The starting design was a 90-residue minibinder against a FAS1 domain-containing protein from Rhabditida, modelled with its first and fourth helices lying across a largely helical patch of the target. Nothing was measured at the bench: every structure and outcome here came from a structure prediction model.

Target sequence, possibly a single domain of the protein: MVPNIPVQNGVVHIIDNVLGIVTHTIDQLLMGNPRCTTLMRYMNTIGQLVRGYLSASGGLVTFFAPYNEAFERIPENIERRLLRNRIWLEQVLKLHIVPAKELTSNEITNQTIVNSVDNRFQLYFIRGEWPKNNITYYVIGAGIKAALIQENVAGTNGIVHYIDRVLGVPYQTLWELIRNDTQLQ

Starting binder: SYVDKLVDLLIAERKGAPPARLIRMMKEVIAAAEQDVRALGKARQAGRHIRRMKRNLREAIRNANNDRIFQHYLRQFQETGGVVLYILQS

A model of the two together, with the target as the first chain:
Amino acid sequence: MVPNIPVQNGVVHIIDNVLGIVTHTIDQLLMGNPRCTTLMRYMNTIGQLVRGYLSASGGLVTFFAPYNEAFERIPENIERRLLRNRIWLEQVLKLHIVPAKELTSNEITNQTIVNSVDNRFQLYFIRGEWPKNNITYYVIGAGIKAALIQENVAGTNGIVHYIDRVLGVPYQTLWELIRNDTQLQ
Amino acid sequence: SYVDKLVDLLIAERKGAPPARLIRMMKEVIAAAEQDVRALGKARQAGRHIRRMKRNLREAIRNANNDRIFQHYLRQFQETGGVVLYILQS
């Protein structure tokens, strides 16, 4: 009788949560996760208004949460510009939030398209299988493709998927992009 | 500027700067806050938050050799610093 257990769409999706009982909101899960300290520092300091979407008052959401490693990939000059520009940081954070939906990995296909809280860009997905029986998922937002590293982590107000890139933020300098663009060279 | 000092602190923490350096940077954040608050006429709105940041700084200094307690006050300092940022940008 715990309504936050995702038995309808992906009972299998919470296998890593052997407790079977969901007691934390998404923002509480993130605050307790040592791999998300960078995300939470930036959200709680610069992007404070976005945090409300992840709390109990924010309603049902799906959140694509970048691990600390995702932020480490951002060139420092780009990271500084992001943090100096509260509006840009808030747009980036909103891009990771899907409102009013518990999107489980079972619902992800190559045709899946969802809206984020940042209504300028939709999120779309790639579902790959390699090697056989090893399904991988990617989310694509604002030109950045991120792998889902740990999926279907349930909170009382929705689901978290942990990802290895920050959506909407370049992870290469302009020079690296030019050098690596084999289509132009 | 205040936002530059706040951002410097956030990035230094992510890169693992030692408490002594972070404390110096927290002092710079407060100084920039006081300067920008005065320049923009926001002293009434921001004053209590700057006082809270100063209290958090004092507690961080007292606890510089206890990482868990230092990090607690550093986090409280940064979050309160975000409120000051919103006031300065409003």

On binder helix 1, Leu6, Val7, Leu10 and Ile11 covered a surface that included the target's Tyr42, Thr45, Ile46 and Leu83. Around them, Asp4, Asp8, Glu13, Arg14 and Lys15 formed salt bridges. Helix 4 added hydrogen bonds through Gln71, Glu79, Tyr86 and Gln89. Each trial made one or two swaps in the parent sequence, meaning the best binder up to that point, and was judged against it.

## Trial 1: positions 4 and 86

Swapping Asp4 to Tyr and Tyr86 to Lys greatly reduced predicted binding. Asp4 had paired with target Arg84, while Tyr86 had rested on target Leu49 and Arg86 and hydrogen-bonded to Glu90 and the Ile46 backbone. The variant could not be placed reliably. Losing a salt bridge and bringing a lysine near an arginine were both plausible costs, and neither swap was kept.

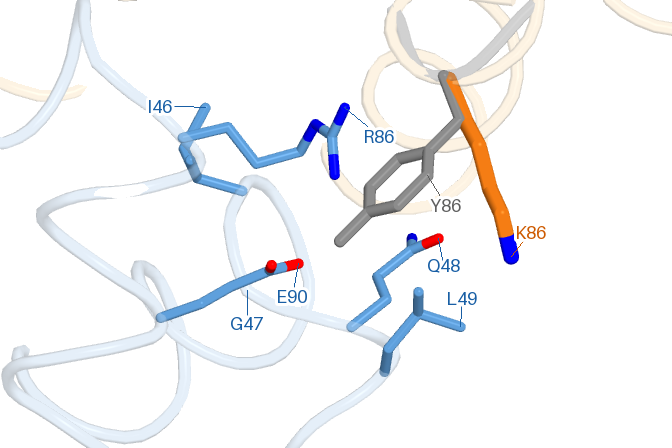
Tyr86 to Lys, overlaid on the parent pose, with the old side chain gray, the new one orange, and target residues including Leu49, Arg86 and Glu90 blue. Each close-up shows one of several predicted models, with close polar atoms joined by dashes; only those that persist from model to model count as bonds in the text.

## Trial 2: position 6

With Leu6 to Trp, the modelled interface deteriorated sharply. Leucine had lain against target Thr45, and its replacement left no dependable binding arrangement. The much larger indole ring probably did not fit there, and leucine stayed.

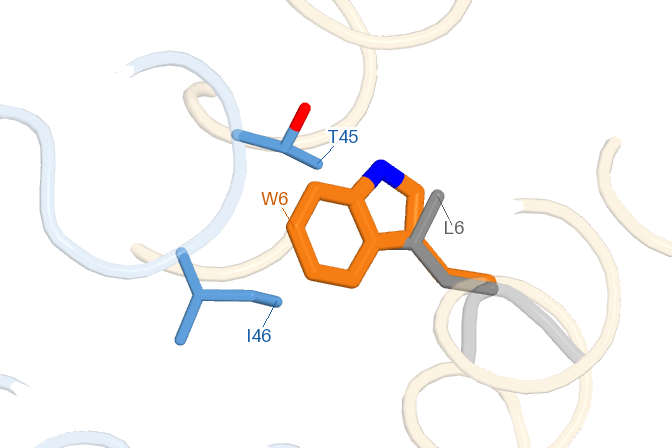
Leu6 to Trp, overlaid on the parent pose beside target Thr45 and Ile46.

## Trial 3: positions 7 and 78

Val7 to Trp together with Gln78 to Asn left predicted binding much reduced, and both were dropped. Val7 had nestled among target Arg80, Leu83 and Arg84, whereas Gln78 had only grazed target Arg41 and Thr45. Crowding at position 7 seemed the likelier cause, but the variant's placement was uncertain and neither swap was tested alone.

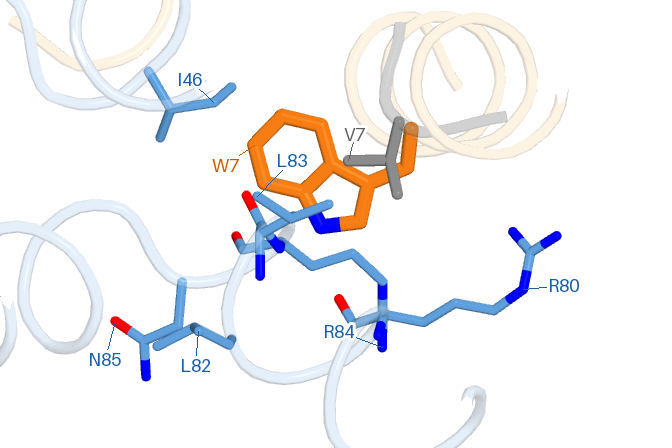
Val7 to Trp, superimposed on the parent pose near target Arg80, Leu83 and Arg84.

## Trial 4: position 8

The single swap Asp8 to Met reduced predicted binding severely and was rejected. Aspartate had formed a salt bridge with target Arg80, which neutral methionine cannot do. The model no longer settled on a position for the binder, suggesting that this charge pair helped locate helix 1.

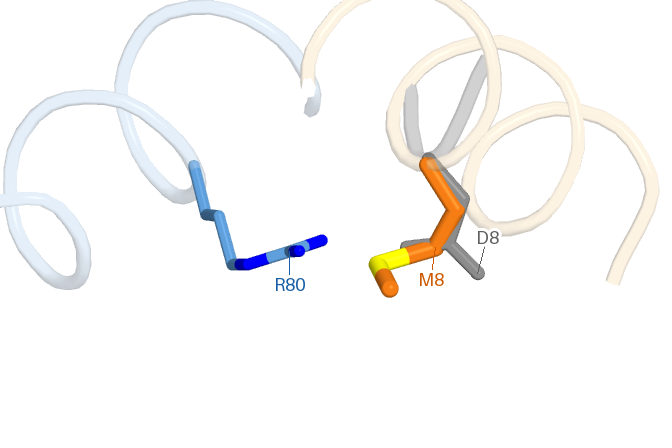
Asp8 to Met, laid over the parent pose next to target Arg80.

## Trial 5: position 79

Changing the binder's Glu79 to Ser greatly improved predicted binding. Glutamate had leaned on and hydrogen-bonded to target Asn44, and had also made a backbone hydrogen bond with target Gln48. Serine kept only the bond to Gln48, so the contacts alone did not explain the gain. Perhaps a short, neutral side chain was easier to accommodate than a long, charged one that is costly to take out of water. This variant became the parent sequence.

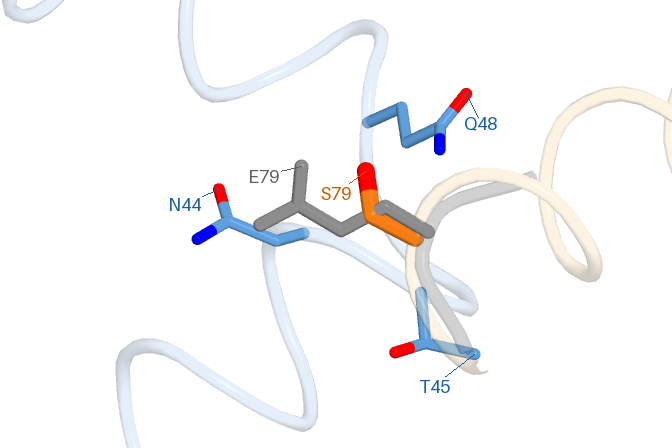
Binder Glu79 to Ser, with target Asn44, Thr45 and Gln48.

## Trial 6: positions 6 and 10

Leu6 to Phe and Leu10 to Glu made the modelled interface deteriorate badly, and both leucines were retained. Leu6 had touched target Thr45, and Leu10 had covered target Tyr42, Thr45 and Ile46. No trustworthy complex emerged. Burying a carboxylate on this largely nonpolar surface was a likely penalty, though extra bulk at position 6 may also have mattered.

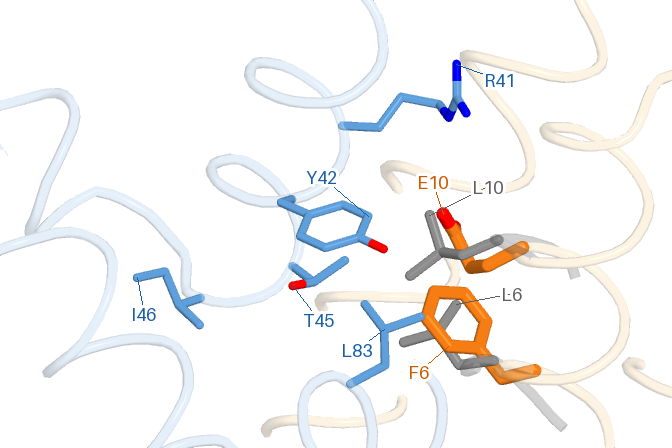
Leu6 to Phe and Leu10 to Glu, with target residues including Tyr42, Thr45 and Ile46.

## Trial 7: position 78

After Gln78 to Ile, predicted binding was strongly reduced. Isoleucine pressed against target Arg41 and Thr45, which glutamine had merely brushed. Elsewhere, however, binder Gln71 lost its hydrogen bond to target Arg41, and binder Tyr86 lost contact with target Arg86. The branched side chain may have shifted helix 4, gaining a local contact at the expense of the overall fit. The swap was discarded.

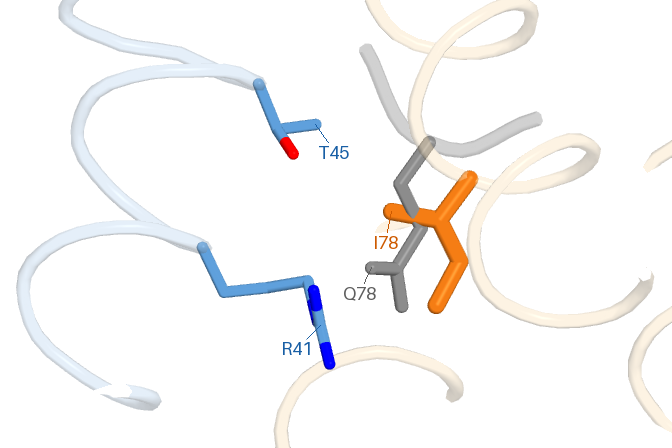
Gln78 to Ile, beside target Arg41 and Thr45.

## Trial 8: positions 11 and 14

Combining Ile11 to Val with Arg14 to Gly sharply reduced predicted binding, so the parent sequence stood. Ile11 had sat against the target's Glu79, Arg80 and Leu83. Arg14 had touched target Thr38, hydrogen-bonded to Tyr42 and formed a salt bridge with the target's Glu79. Both swaps removed side-chain atoms, and glycine also tends to loosen helices. Either effect could explain why the variant found no clear seat.

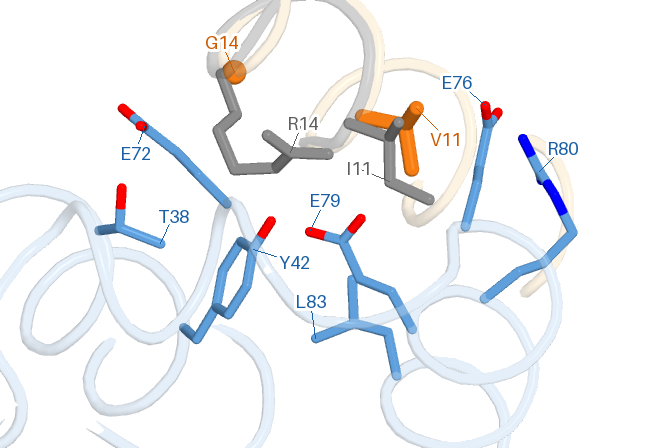
Ile11 to Val and Arg14 to Gly, overlaid on the parent pose near target Thr38, Tyr42, Glu79, Arg80 and Leu83.

## Trial 9: positions 4 and 75

Asp4 to Pro and Arg75 to Leu caused a large deterioration in the modelled interface and were not carried forward. Arg75 had lain against the like-charged target Arg41, so leucine might have eased a repulsion. Proline, however, cannot keep the salt bridge to target Arg84 and can distort a helix. With the binder's position unresolved, the two effects could not be separated.

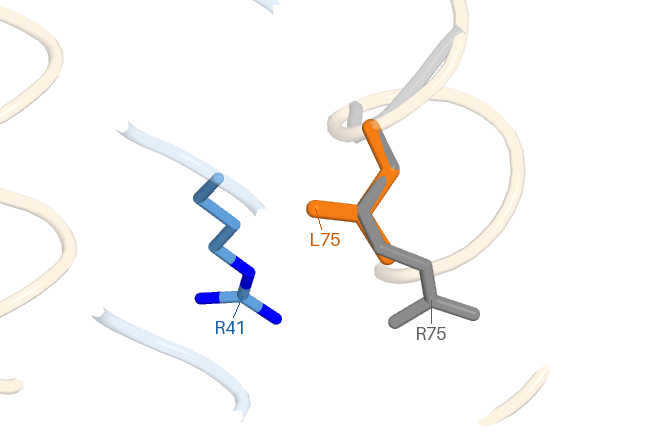
Arg75 to Leu, superimposed on the parent pose beside target Arg41.

## Trial 10: positions 3 and 86

Swapping Val3 to Tyr and Tyr86 to Asp reduced predicted binding, though not drastically. Val3 had touched target Arg84, whereas tyrosine reached target Thr45, Ile46 and Arg86 and hydrogen-bonded to the Leu83 backbone. Binder position 86 traded target Leu49 and Arg86 for Gly47 and a hydrogen bond to the Gln48 backbone.

Contacts changed along helix 1 as well. Asp8 switched from target Arg80 to Arg84, Asp4 gained a backbone hydrogen bond with Arg84, and Leu10 reached target Leu83, but Leu6 and Val7 left target Thr45 and Arg80, respectively. The new contacts apparently did not repay those lost, and the pair was set aside.

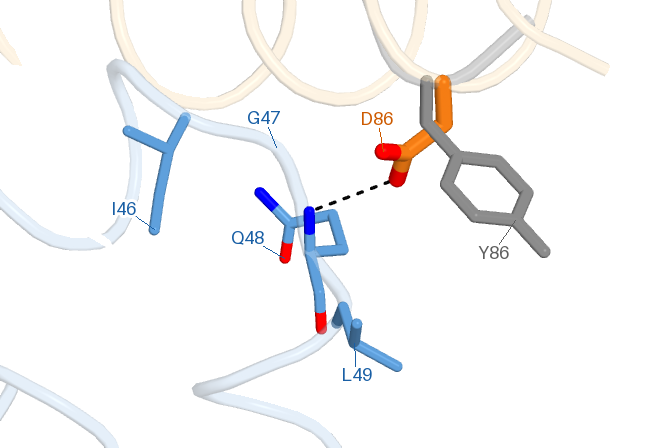
Tyr86 to Asp, with the old binder laid onto the new pose beside target Ile46, Gly47, Gln48 and Leu49.

## Trial 11: positions 4 and 13

With Asp4 to Asn and Glu13 to Asp, predicted binding was heavily reduced, and neither swap survived. The original residues had formed salt bridges with target Arg84 and Arg41, respectively, and the variant gave no reliable contacts to compare. Both changes were chemically conservative, but the missing charge at position 4 or the shorter reach of the acid at position 13 may have been enough.

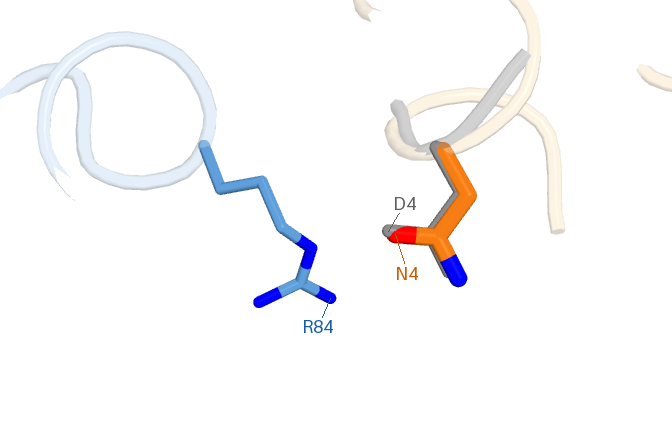
Asp4 to Asn, laid over the parent pose next to target Arg84.

## Trial 12: position 15

Lys15 to Asn made the modelled interface deteriorate steeply. Lysine had rested against target Glu76 in a salt bridge, and with the shorter, neutral asparagine the binder's placement became uncertain. This suggested that even a peripheral charge pair mattered, and lysine was kept.

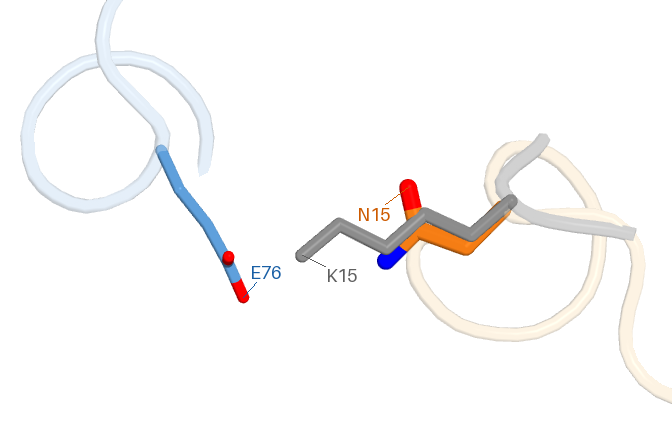
Lys15 to Asn, overlaid on the parent pose beside target Glu76.

## Trial 13: positions 4 and 82

Pairing Asp4 to Gly with Gly82 to Leu greatly reduced predicted binding, leaving the parent sequence as it was. Asp4 had bridged to target Arg84, while Gly82 had made only glancing contact with target Thr45 and Gln48. No convincing complex formed in the model. The lost charge could have been responsible, or leucine may have lacked room where glycine had fitted.

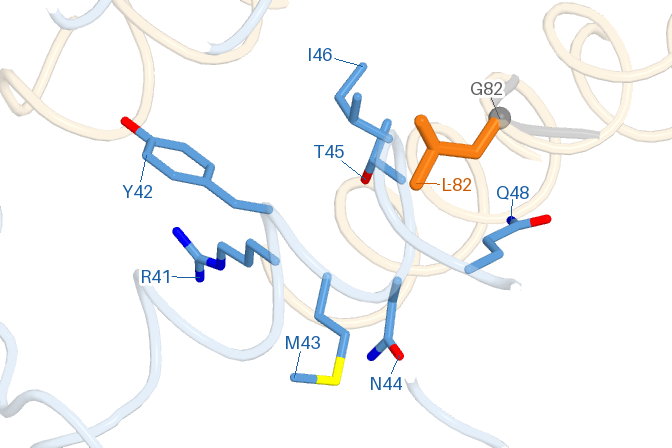
Gly82 to Leu, superimposed on the parent pose near target Asn44, Thr45 and Gln48.

## Trial 14: positions 7 and 10

After Val7 to Ile and Leu10 to Phe, the modelled interface deteriorated severely. Each position kept its target partners: Arg80, Leu83 and Arg84 for position 7, and Tyr42, Thr45 and Ile46 for position 10. Yet binder Leu6 came away from target Thr45, and binder Arg14 lost its hydrogen bond to target Tyr42. The larger side chains may have propped helix 1 off the surface, and both were rejected.

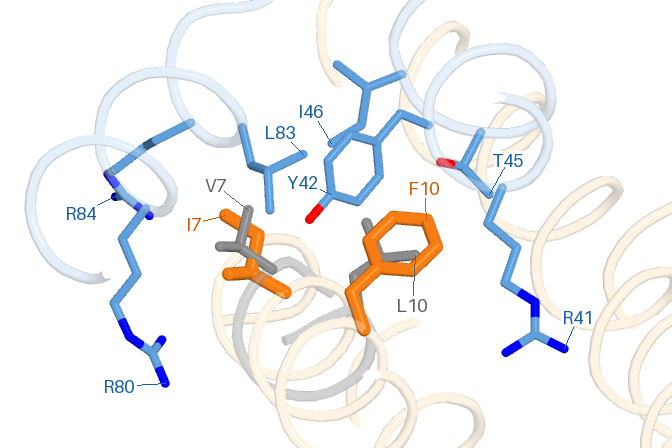
Val7 to Ile and Leu10 to Phe, with target residues including Tyr42, Thr45, Ile46, Arg80, Leu83 and Arg84.

## Trial 15: positions 11 and 89

Ile11 to His and Gln89 to Phe left predicted binding much reduced and were dropped. Ile11 had fitted against the target's Glu79, Arg80 and Leu83, and Gln89 had hydrogen-bonded to target Arg86. The variant could not be positioned with any certainty. Polar histidine may have suited the first site poorly, while a phenylalanine side chain offered no equivalent hydrogen bond at the second.

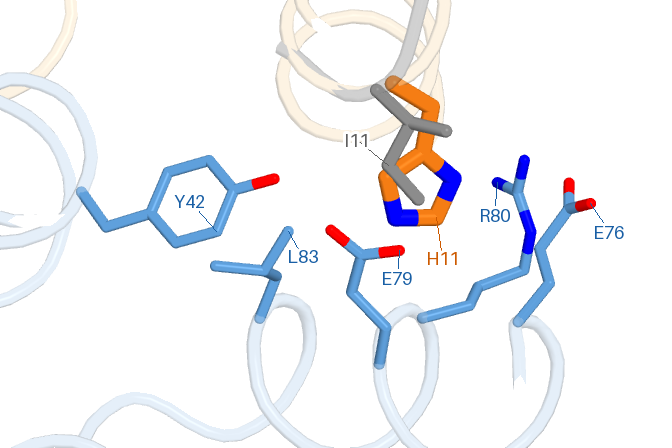
Ile11 to His, laid over the parent pose near target Glu79, Arg80 and Leu83.

## Trial 16: positions 13 and 83

Swapping Glu13 to Thr and Val83 to Thr improved predicted binding. Thr13 stayed against target Arg41 without the former salt bridge, and position 83 skimmed target Gln48 both before and after. Binder Gln78 came to rest on Arg41 as binder Arg75 left it, and binder Arg14 lost its hydrogen bond to target Tyr42. A more comfortable arrangement around Arg41 was one possible reason, although neither swap could be credited alone. Both were kept.

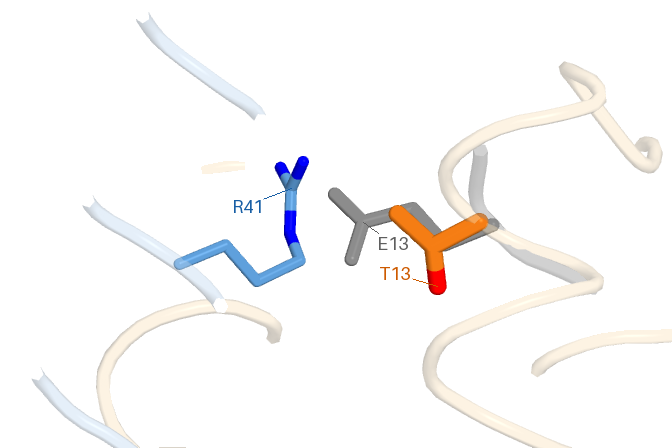
Glu13 to Thr, beside target Arg41.

## The best design and what the predictions favor

The best design overall carried Glu13 to Thr, Glu79 to Ser and Val83 to Thr. Its predicted binding was greatly improved over the start, and its interface was modelled with confidence.

Final binder: SYVDKLVDLLIATRKGAPPARLIRMMKEVIAAAEQDVRALGKARQAGRHIRRMKRNLREAIRNANNDRIFQHYLRQFQSTGGTVLYILQS

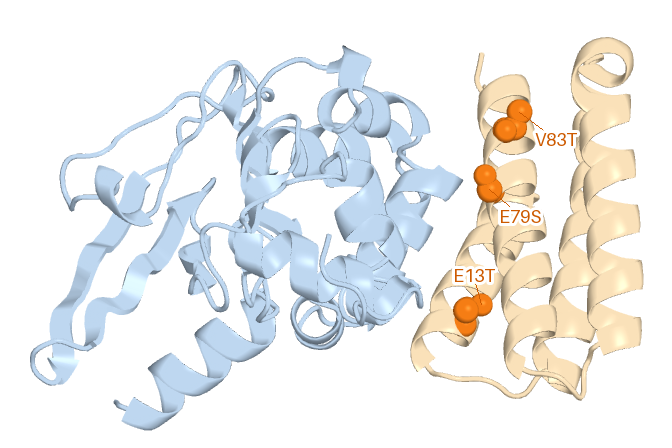
The whole final complex, with the target pale blue, the binder pale orange and the side chains that differ from the start as orange spheres.

The predictions favored moderately sized aliphatic side chains at binder positions 6, 7, 10 and 11, covering the target around Tyr42, Thr45, Ile46 and Leu83. Around that core they favored complementary charges: Asp4 and Asp8 facing target Arg84 and Arg80, and Arg14 and Lys15 facing target Glu79 and Glu76. The evidence was cleanest for Leu6, Asp8 and Lys15, each swapped alone. Target Arg41 did not require a salt bridge, and in the best design it lay against binder Leu10, Thr13 and Gln78, hydrogen-bonding to the glutamine.

On helix 4, the predictions favored polar Gln78 and small, neutral Ser79. With less direct support, they also favored Gly82, an aromatic Tyr86 and a hydrogen-bonding Gln89, the last two meeting target Arg86. They argued against adding bulk or charge to the nonpolar core, neutralizing the four surrounding charge pairs, or gaining one local contact at the cost of others along the helix.